User: What is the starting design, and how does it sit on its target?

Reply: Which sequences are we looking at?

User: The target is a bacterial toxin, or possibly one domain of it: MKSIKWGLLKNERLKTTRGASFEDIINSRLVAIKIHPHRKGQSIMLFEFKNYIWIAPYIEDEKDIFFKTLYPSRKYTKLYRKGELK

The binder is a nanobody: QVQLQESGGGLVQAGGSLRLSCAASERISSFDAMGWFRQAPGREREFLAQIYVEYDIAYYAESVKDRTTISRDNAKNTVYLEMNNLNADDTGIYFCAAASRSSSGGFRRFDYWGQGTQVTVSS

Predicted starting complex, target first:
């Protein structure tokens, strides 16, 4: 089992720049985990927050998952609303 | 109706460990997440740990992450909390909680709660 972590300074910046924090996301439903569509060797977690899909790209080691950033996705939100995001 | 039942509380010596269980009345794989909270007298309920059950991924409160482990046994419909190196500040009522998979969008979506189990740490 791995545990989720994030950078404190990044989290504060997200609150002010994007109106969401890693705490918001960790208190939200985890909808899916996928391979990053553009960055080889990376994965993303998809969370439903306020009826929108947010992407948390992450790196990991043996024990931990490190969230790098957080941003909303129009593409996955559209799929989610159609019942097509799995 | 989902029911959660905590067990394993009681009197524990300072420096000792607690091992709590939370049995669910239905399959825990039906939940998005399960978690543990606690409440000391005169204080607000405090988050300790959660697990995204499908993915076996945990998140821990910073204050306890170094001495706390959440785990699960799908066959027993049970989630566990283990906490080591206890001190008096760990005294309180420990609650199990579960978050539904049905999306409502939003913050603080733990919909089901156990009755809690008392843990008292003595010297």
């Amino acid at each position: 089992m791995k545990s989720i972590k994030w950078g404190l300074l990044k989290n504060e910046r997200l609150k002010t720049t994007r109106g969401a924090s890693f705490e918001d996301i960790i208190n939200s439903r985890l909808v899916a985990i996928k391979i990053h569509p553009h960055r080889k060797g990376q994965s993303i977690m998809l969370f439903e927050f306020k009826n929108y899909i947010w992407i948390a790209p992450y790196i990991e080691d043996e024990k931990d998952i490190f969230f790098k950033t957080l941003y909303p996705s129009r593409k996955y939100t559209k799929l989610y609303r159609k019942g097509e995001l799995k | 109706q989902v029911q959660l039942q905590e067990s394993g509380g009681g009197l524990v010596q300072a420096g000792g460990s607690l091992r709590l269980s939370c049995a669910a009345s239905e399959r825990i794989s039906s939940f998005d997440a399960m978690g543990w909270f606690r409440q000391a007298p005169g204080r607000e309920r405090e988050f300790l740990a959660q697990i995204y059950v499908e993915y076996d991924i945990a998140y821990y409160a910073e204050s306890v992450k170094d001495r706390t482990t959440i785990s699960r046994d799908n066959a027993k419909n049970t989630v566990y909390l283990e906490m080591n190196n206890l001190n008096a500040d760990d005294t309180g009522i420990y609650f199990c909680a579960a978050a539904s998979r049905s999306s409502s969008g939003g913050f603080r979506r733990f919909d089901y709660w156990g009755q809690g189990t008392q843990v008292t740490v003595s010297s």

Reply: Every structure and binding effect described here is computed, not measured. Numbering is sequential along each chain, not by an antibody scheme.

The binder's CDR2 makes most of the contacts. Its Y52, Y55, I57 and Y59 cover a hydrophobic patch including target I4, W6, I26, L30 and F47, while its A58 pairs backbone to backbone with target K2 and I4. CDR1 and CDR3 meet the target from N27 to L30.

User: How does a candidate with D32W and R101E fare?

Reply: Binder D32 rests against target R29 and hydrogen-bonds to the L30 backbone, while binder R101's backbone bonds to R29. The pair is predicted to bind far worse. W32 touches target S28 and R29 without the L30 bond, and E101 has no lasting contact. The lost polar anchors may explain it.

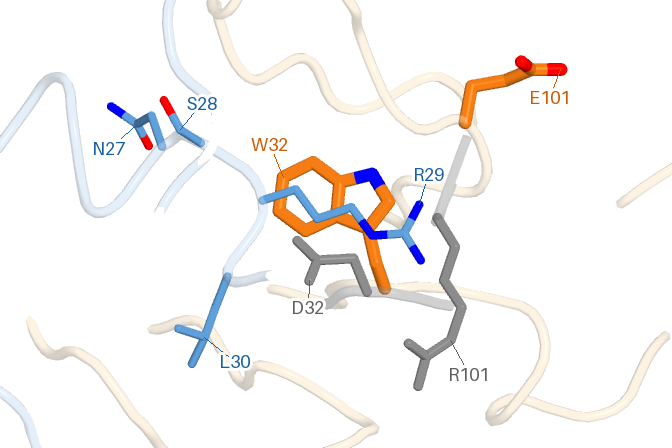
D32W and R101E near target N27 to L30, with old side chains gray, new ones orange and target residues blue. In every panel, a dashed line is a polar contact in that particular model; the text counts only contacts that most of the models share.

User: What about Y52H with R101G?

Reply: Binder Y52 lies against target I26, L30 and F47 and bonds to the I26 and S28 backbone; R101 holds target R29. This is a poorer predicted binder. H52 only grazes L30, and G101 only grazes R29. Histidine probably cannot span the same site, though either mutation could contribute.

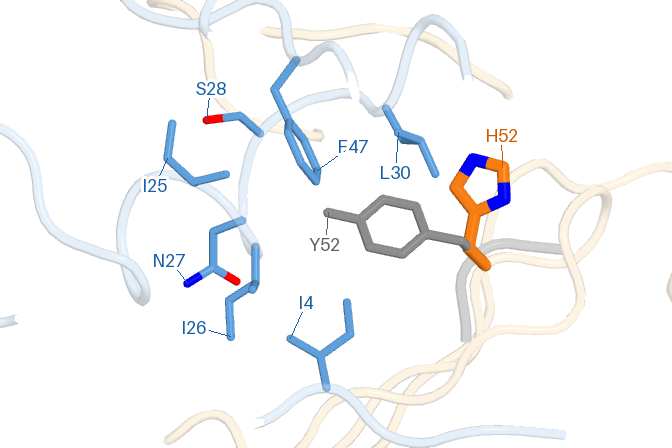
Y52H near target I26, S28, L30 and F47.

User: And Y52T with Y55F?

Reply: Besides Y52, this replaces binder Y55, which touches target L30 and I33 and bonds to the V31 backbone. The predicted loss is large. No reliable pose emerges, so there are no new contacts to interpret.

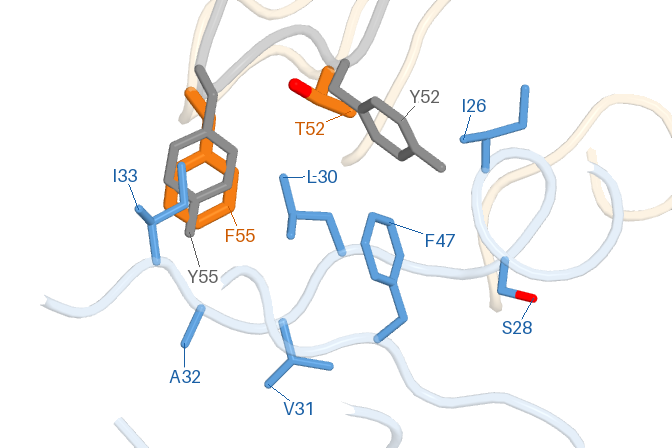
Y55F and Y52T near target I26, L30, V31 and I33.

User: Y52Q together with Y59N?

Reply: Binder Y59 covers target I4, W6 and I26, sharing I26 with Y52. The mutations are expected to hurt badly. The binder's placement becomes uncertain, perhaps because polar amides replace rings over a hydrophobic surface.

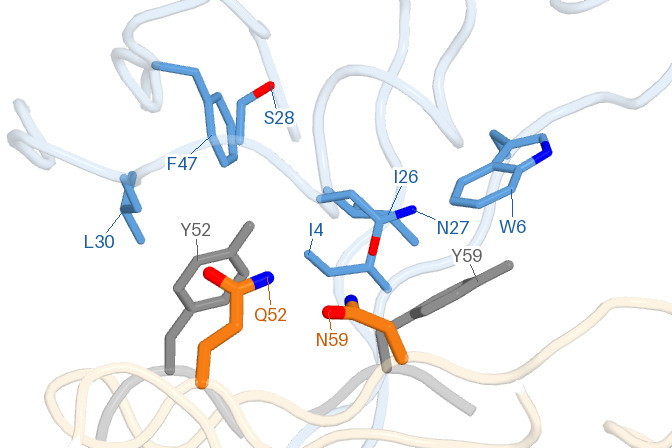
Y52Q and Y59N near target I4, W6, I26 and F47.

User: What do S104R and G106A do in CDR3?

Reply: Both original residues brush target E48, and G106 also skims target N27. The candidate is predicted to bind worse. R104 forms a salt bridge with E48 and A106 meets N27, so the added contacts do not explain the result.

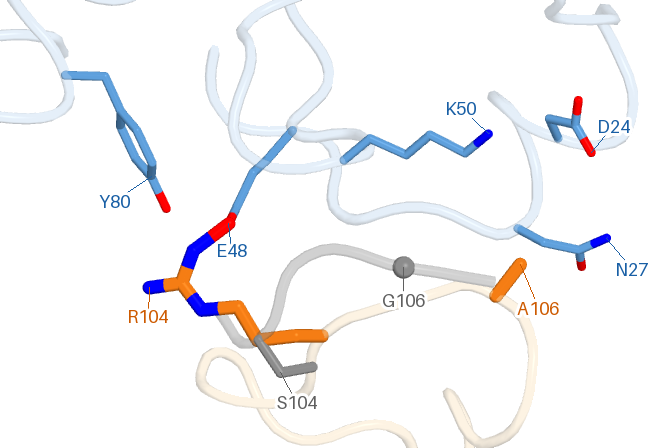
S104R and G106A near target N27 and E48.

User: How about F110W alone?

Reply: Binder F110 has no consistent contact with the target. The mutation is a predicted gain, and this candidate becomes the running best. W110 makes no lasting contact either, but binder I57 now reaches target M45. The effect may be indirect, with the larger ring supporting the binding loops.

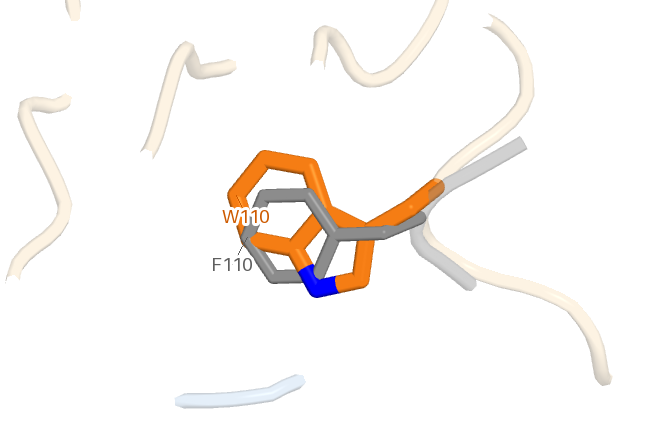
F110W, with no target residue close enough to be drawn.

User: What if D56G and Y59S are added to that?

Reply: Binder D56 touches target M1, and Y59 here lies against target W6 and I26. They are expected to hurt. G56 only skims M1 and K2, while S59 keeps I26 but loses W6. Less coverage of the hydrophobic patch is a plausible cause.

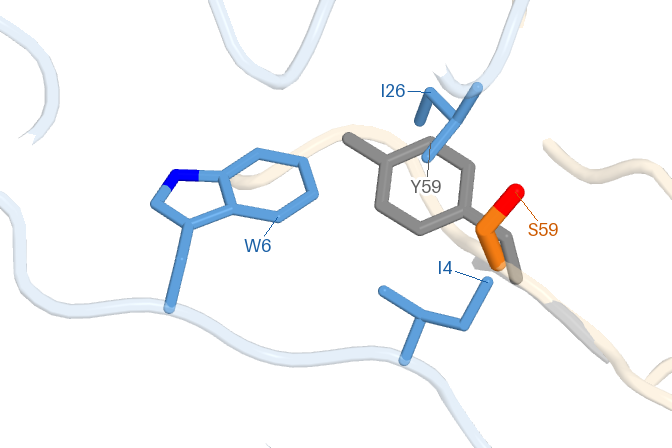
Y59S near target I4, W6 and I26.

User: And I51Y with Y52M?

Reply: Binder I51 just brushes target M1, while Y52 fills its site by target I26, L30 and F47. The result is a predicted loss. Y51 sits more fully against M1, but M52 only grazes target I4 and I26. Methionine cannot reproduce tyrosine's hydrogen bonds, which may outweigh the added contact.

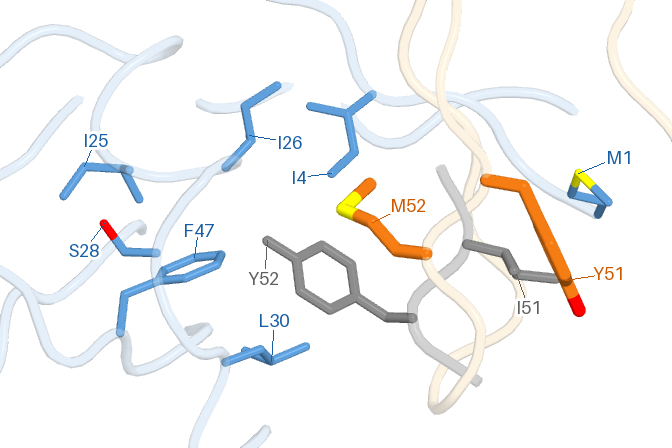
Y52M and I51Y near target M1, I26, L30 and F47.

User: What happens with Y52A and I57A?

Reply: These remove the Y52 ring and shorten binder I57, which touches target I4, M45 and I65. Predicted binding is about the same, and the running best stands. A52 loses steady contact and A57 keeps only I4, but the pose shifts: binder E54 meets target L30, and binder Y55 meets I4. That different arrangement may compensate.

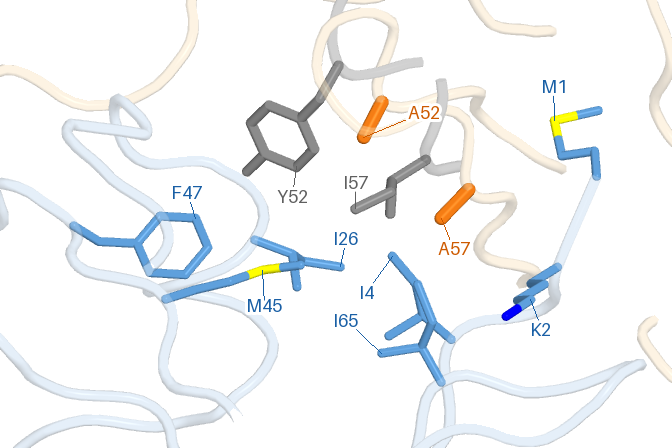
I57A and Y52A near target I4, I26, M45, F47 and I65.

User: Y55R with G105Y?

Reply: Binder Y55 rests on target L30 and I33, and binder G105 lightly touches target E48. This is a much poorer predicted binder, with no dependable pose. Charge beside hydrophobic residues, or bulk in place of a flexible glycine, could be responsible.

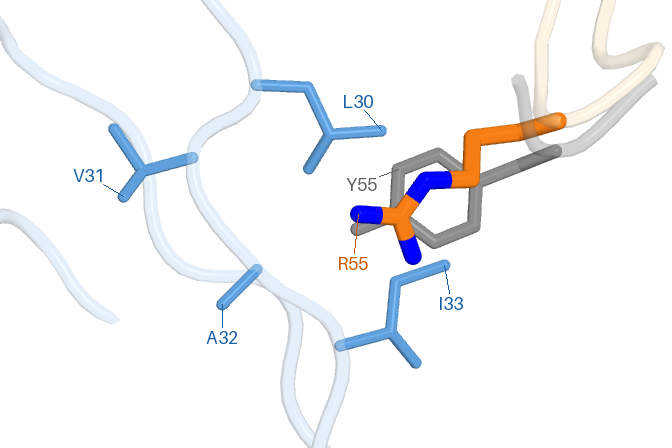
Y55R near target L30 to I33.

User: What about the hydrophobic pair Y52L and Y59F?

Reply: The binder's two tyrosines flank target I26, with Y52 also bonding to its backbone and Y59 reaching target W6. The candidate is predicted to bind much worse. The pose moves, leaving L52 on target L30 and F59 on target I4 and I26. Hydrophobicity alone seems insufficient to hold the original arrangement.

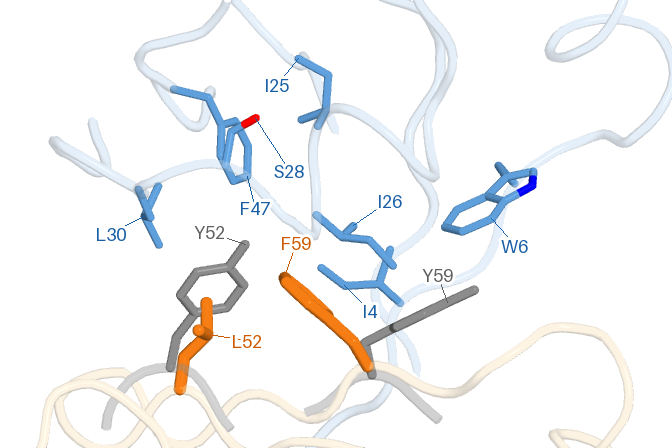
Y52L and Y59F near target I4, W6, I26 and L30.

User: And Y52F with A58F?

Reply: Binder Y52 supplies both a ring and hydrogen bonds. Binder A58 touches target M1 and S3 alongside its backbone pairing. A large loss is predicted. F58 keeps those contacts, and F52 still covers target I26, L30 and F47 but no longer bonds to the backbone. This suggests the hydroxyl matters, although added bulk at 58 could also contribute.

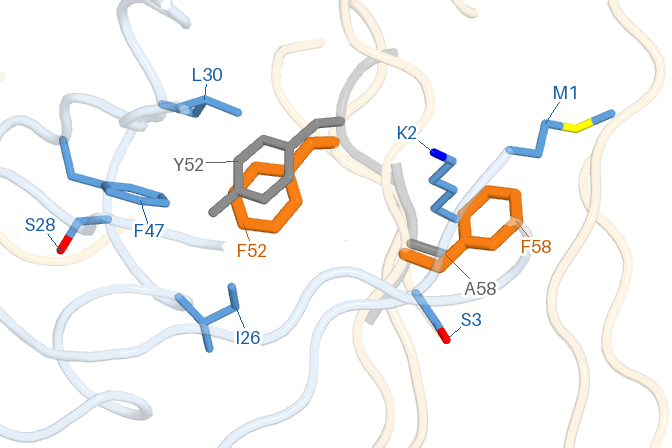
Y52F and A58F near target M1, S3, I26, S28 and F47.

User: What does Y59Q do by itself?

Reply: It replaces the binder ring lying against target W6 and I26, and is expected to hurt greatly. Q59 touches target I4 and I26 but not W6, and binder Y52 loses its bond to target S28. Every replacement tried at 59 lacks a contact with W6 wherever a pose can be read, so that contact may help set the binder's position.

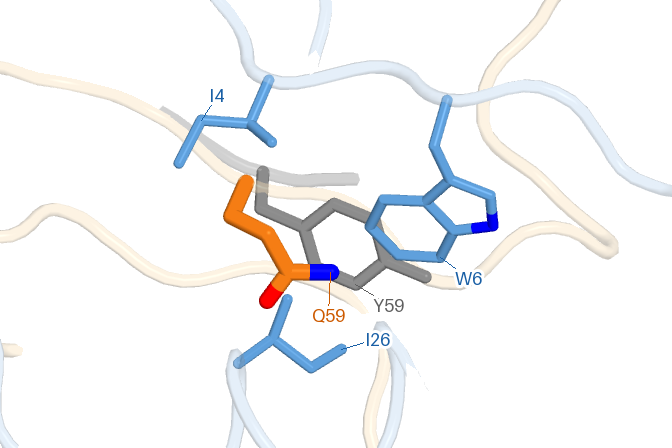
Y59Q near target I4, W6 and I26.

User: How do D56N and S104T fare?

Reply: Binder D56 sits against target M1, and binder S104 skims target E48. Together they are expected to help, and both join F110W in the running best. N56 and T104 make the same contacts as before, so contacts do not explain the change, and neither mutation can take sole credit.

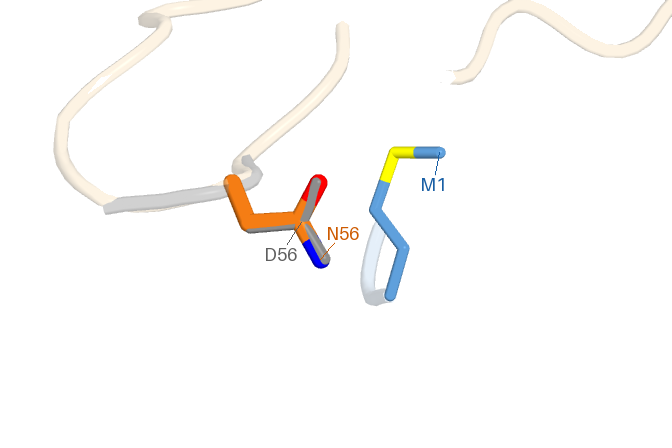
D56N beside target M1.

User: What about D32N with R109F?

Reply: Binder D32 meets target R29 and the L30 backbone. Binder R109 touches target N27 and S28 and bonds to the backbone from I26 to S28. The candidate is a better predicted binder, and both mutations enter the running best. N32 preserves the old contacts. F109 gives up the hydrogen bonds but lies along N27, S28 and R29, and binder W110 now bonds to N27. Broader packing and less positive charge near R29 may help, though neither mutation is tried alone.

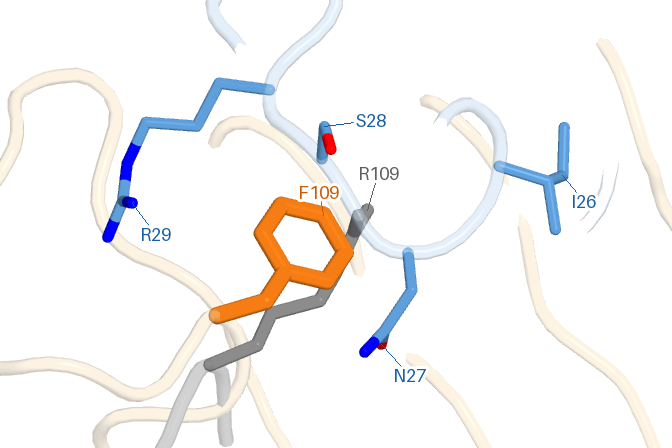
R109F near target I26 to R29.

User: And Y52T alone?

Reply: Binder Y52 now contacts target I4, I26, L30 and F47, still bonding to the I26 and S28 backbone. The mutation is predicted to bind far worse, and no trustworthy pose remains. Threonine has a hydroxyl but probably lacks the reach and surface this pose needs.

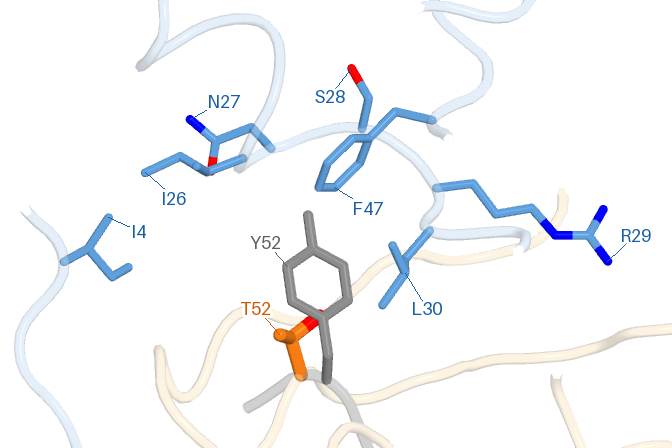
Y52T near target I4, I26, S28, L30 and F47.

User: Which design is best overall?

Reply: The one carrying D32N, D56N, S104T, R109F and F110W: QVQLQESGGGLVQAGGSLRLSCAASERISSFNAMGWFRQAPGREREFLAQIYVEYNIAYYAESVKDRTTISRDNAKNTVYLEMNNLNADDTGIYFCAAASRSSTGGFRFWDYWGQGTQVTVSS

It is predicted to bind far better than the start, with a confidently modelled interface.

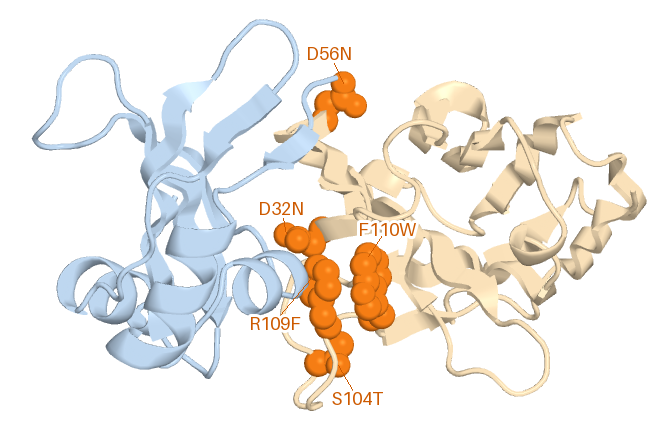
The final complex, with the target pale blue, the binder pale orange and side chains that differ from the start as orange spheres.

User: So what does this target want from a binder?

Reply: The predictions favor a tyrosine-rich CDR2 over the target's hydrophobic patch. Binder Y52 covers target I4, I26, L30 and F47 while bonding to the backbone, Y59 reaches target W6, and Y55 lies on target L30, A32 and I33. Binder I57 adds hydrophobic contact, and A58 pairs with the target's opening strand.

Around target N27 to L30, they favor a small polar residue at binder 32 and aromatics at 109 and 110. Target R29 is held by binder S100, S102 and a salt bridge from D111. N56 and T104 are favored as a pair.

They argue against replacing Y52 or Y59: only Y52A with I57A breaks even, in a shifted pose. Candidates that alter Y55, or add bulk at 32, 58 or 104 to 106, also show predicted losses, though always with two mutations at once.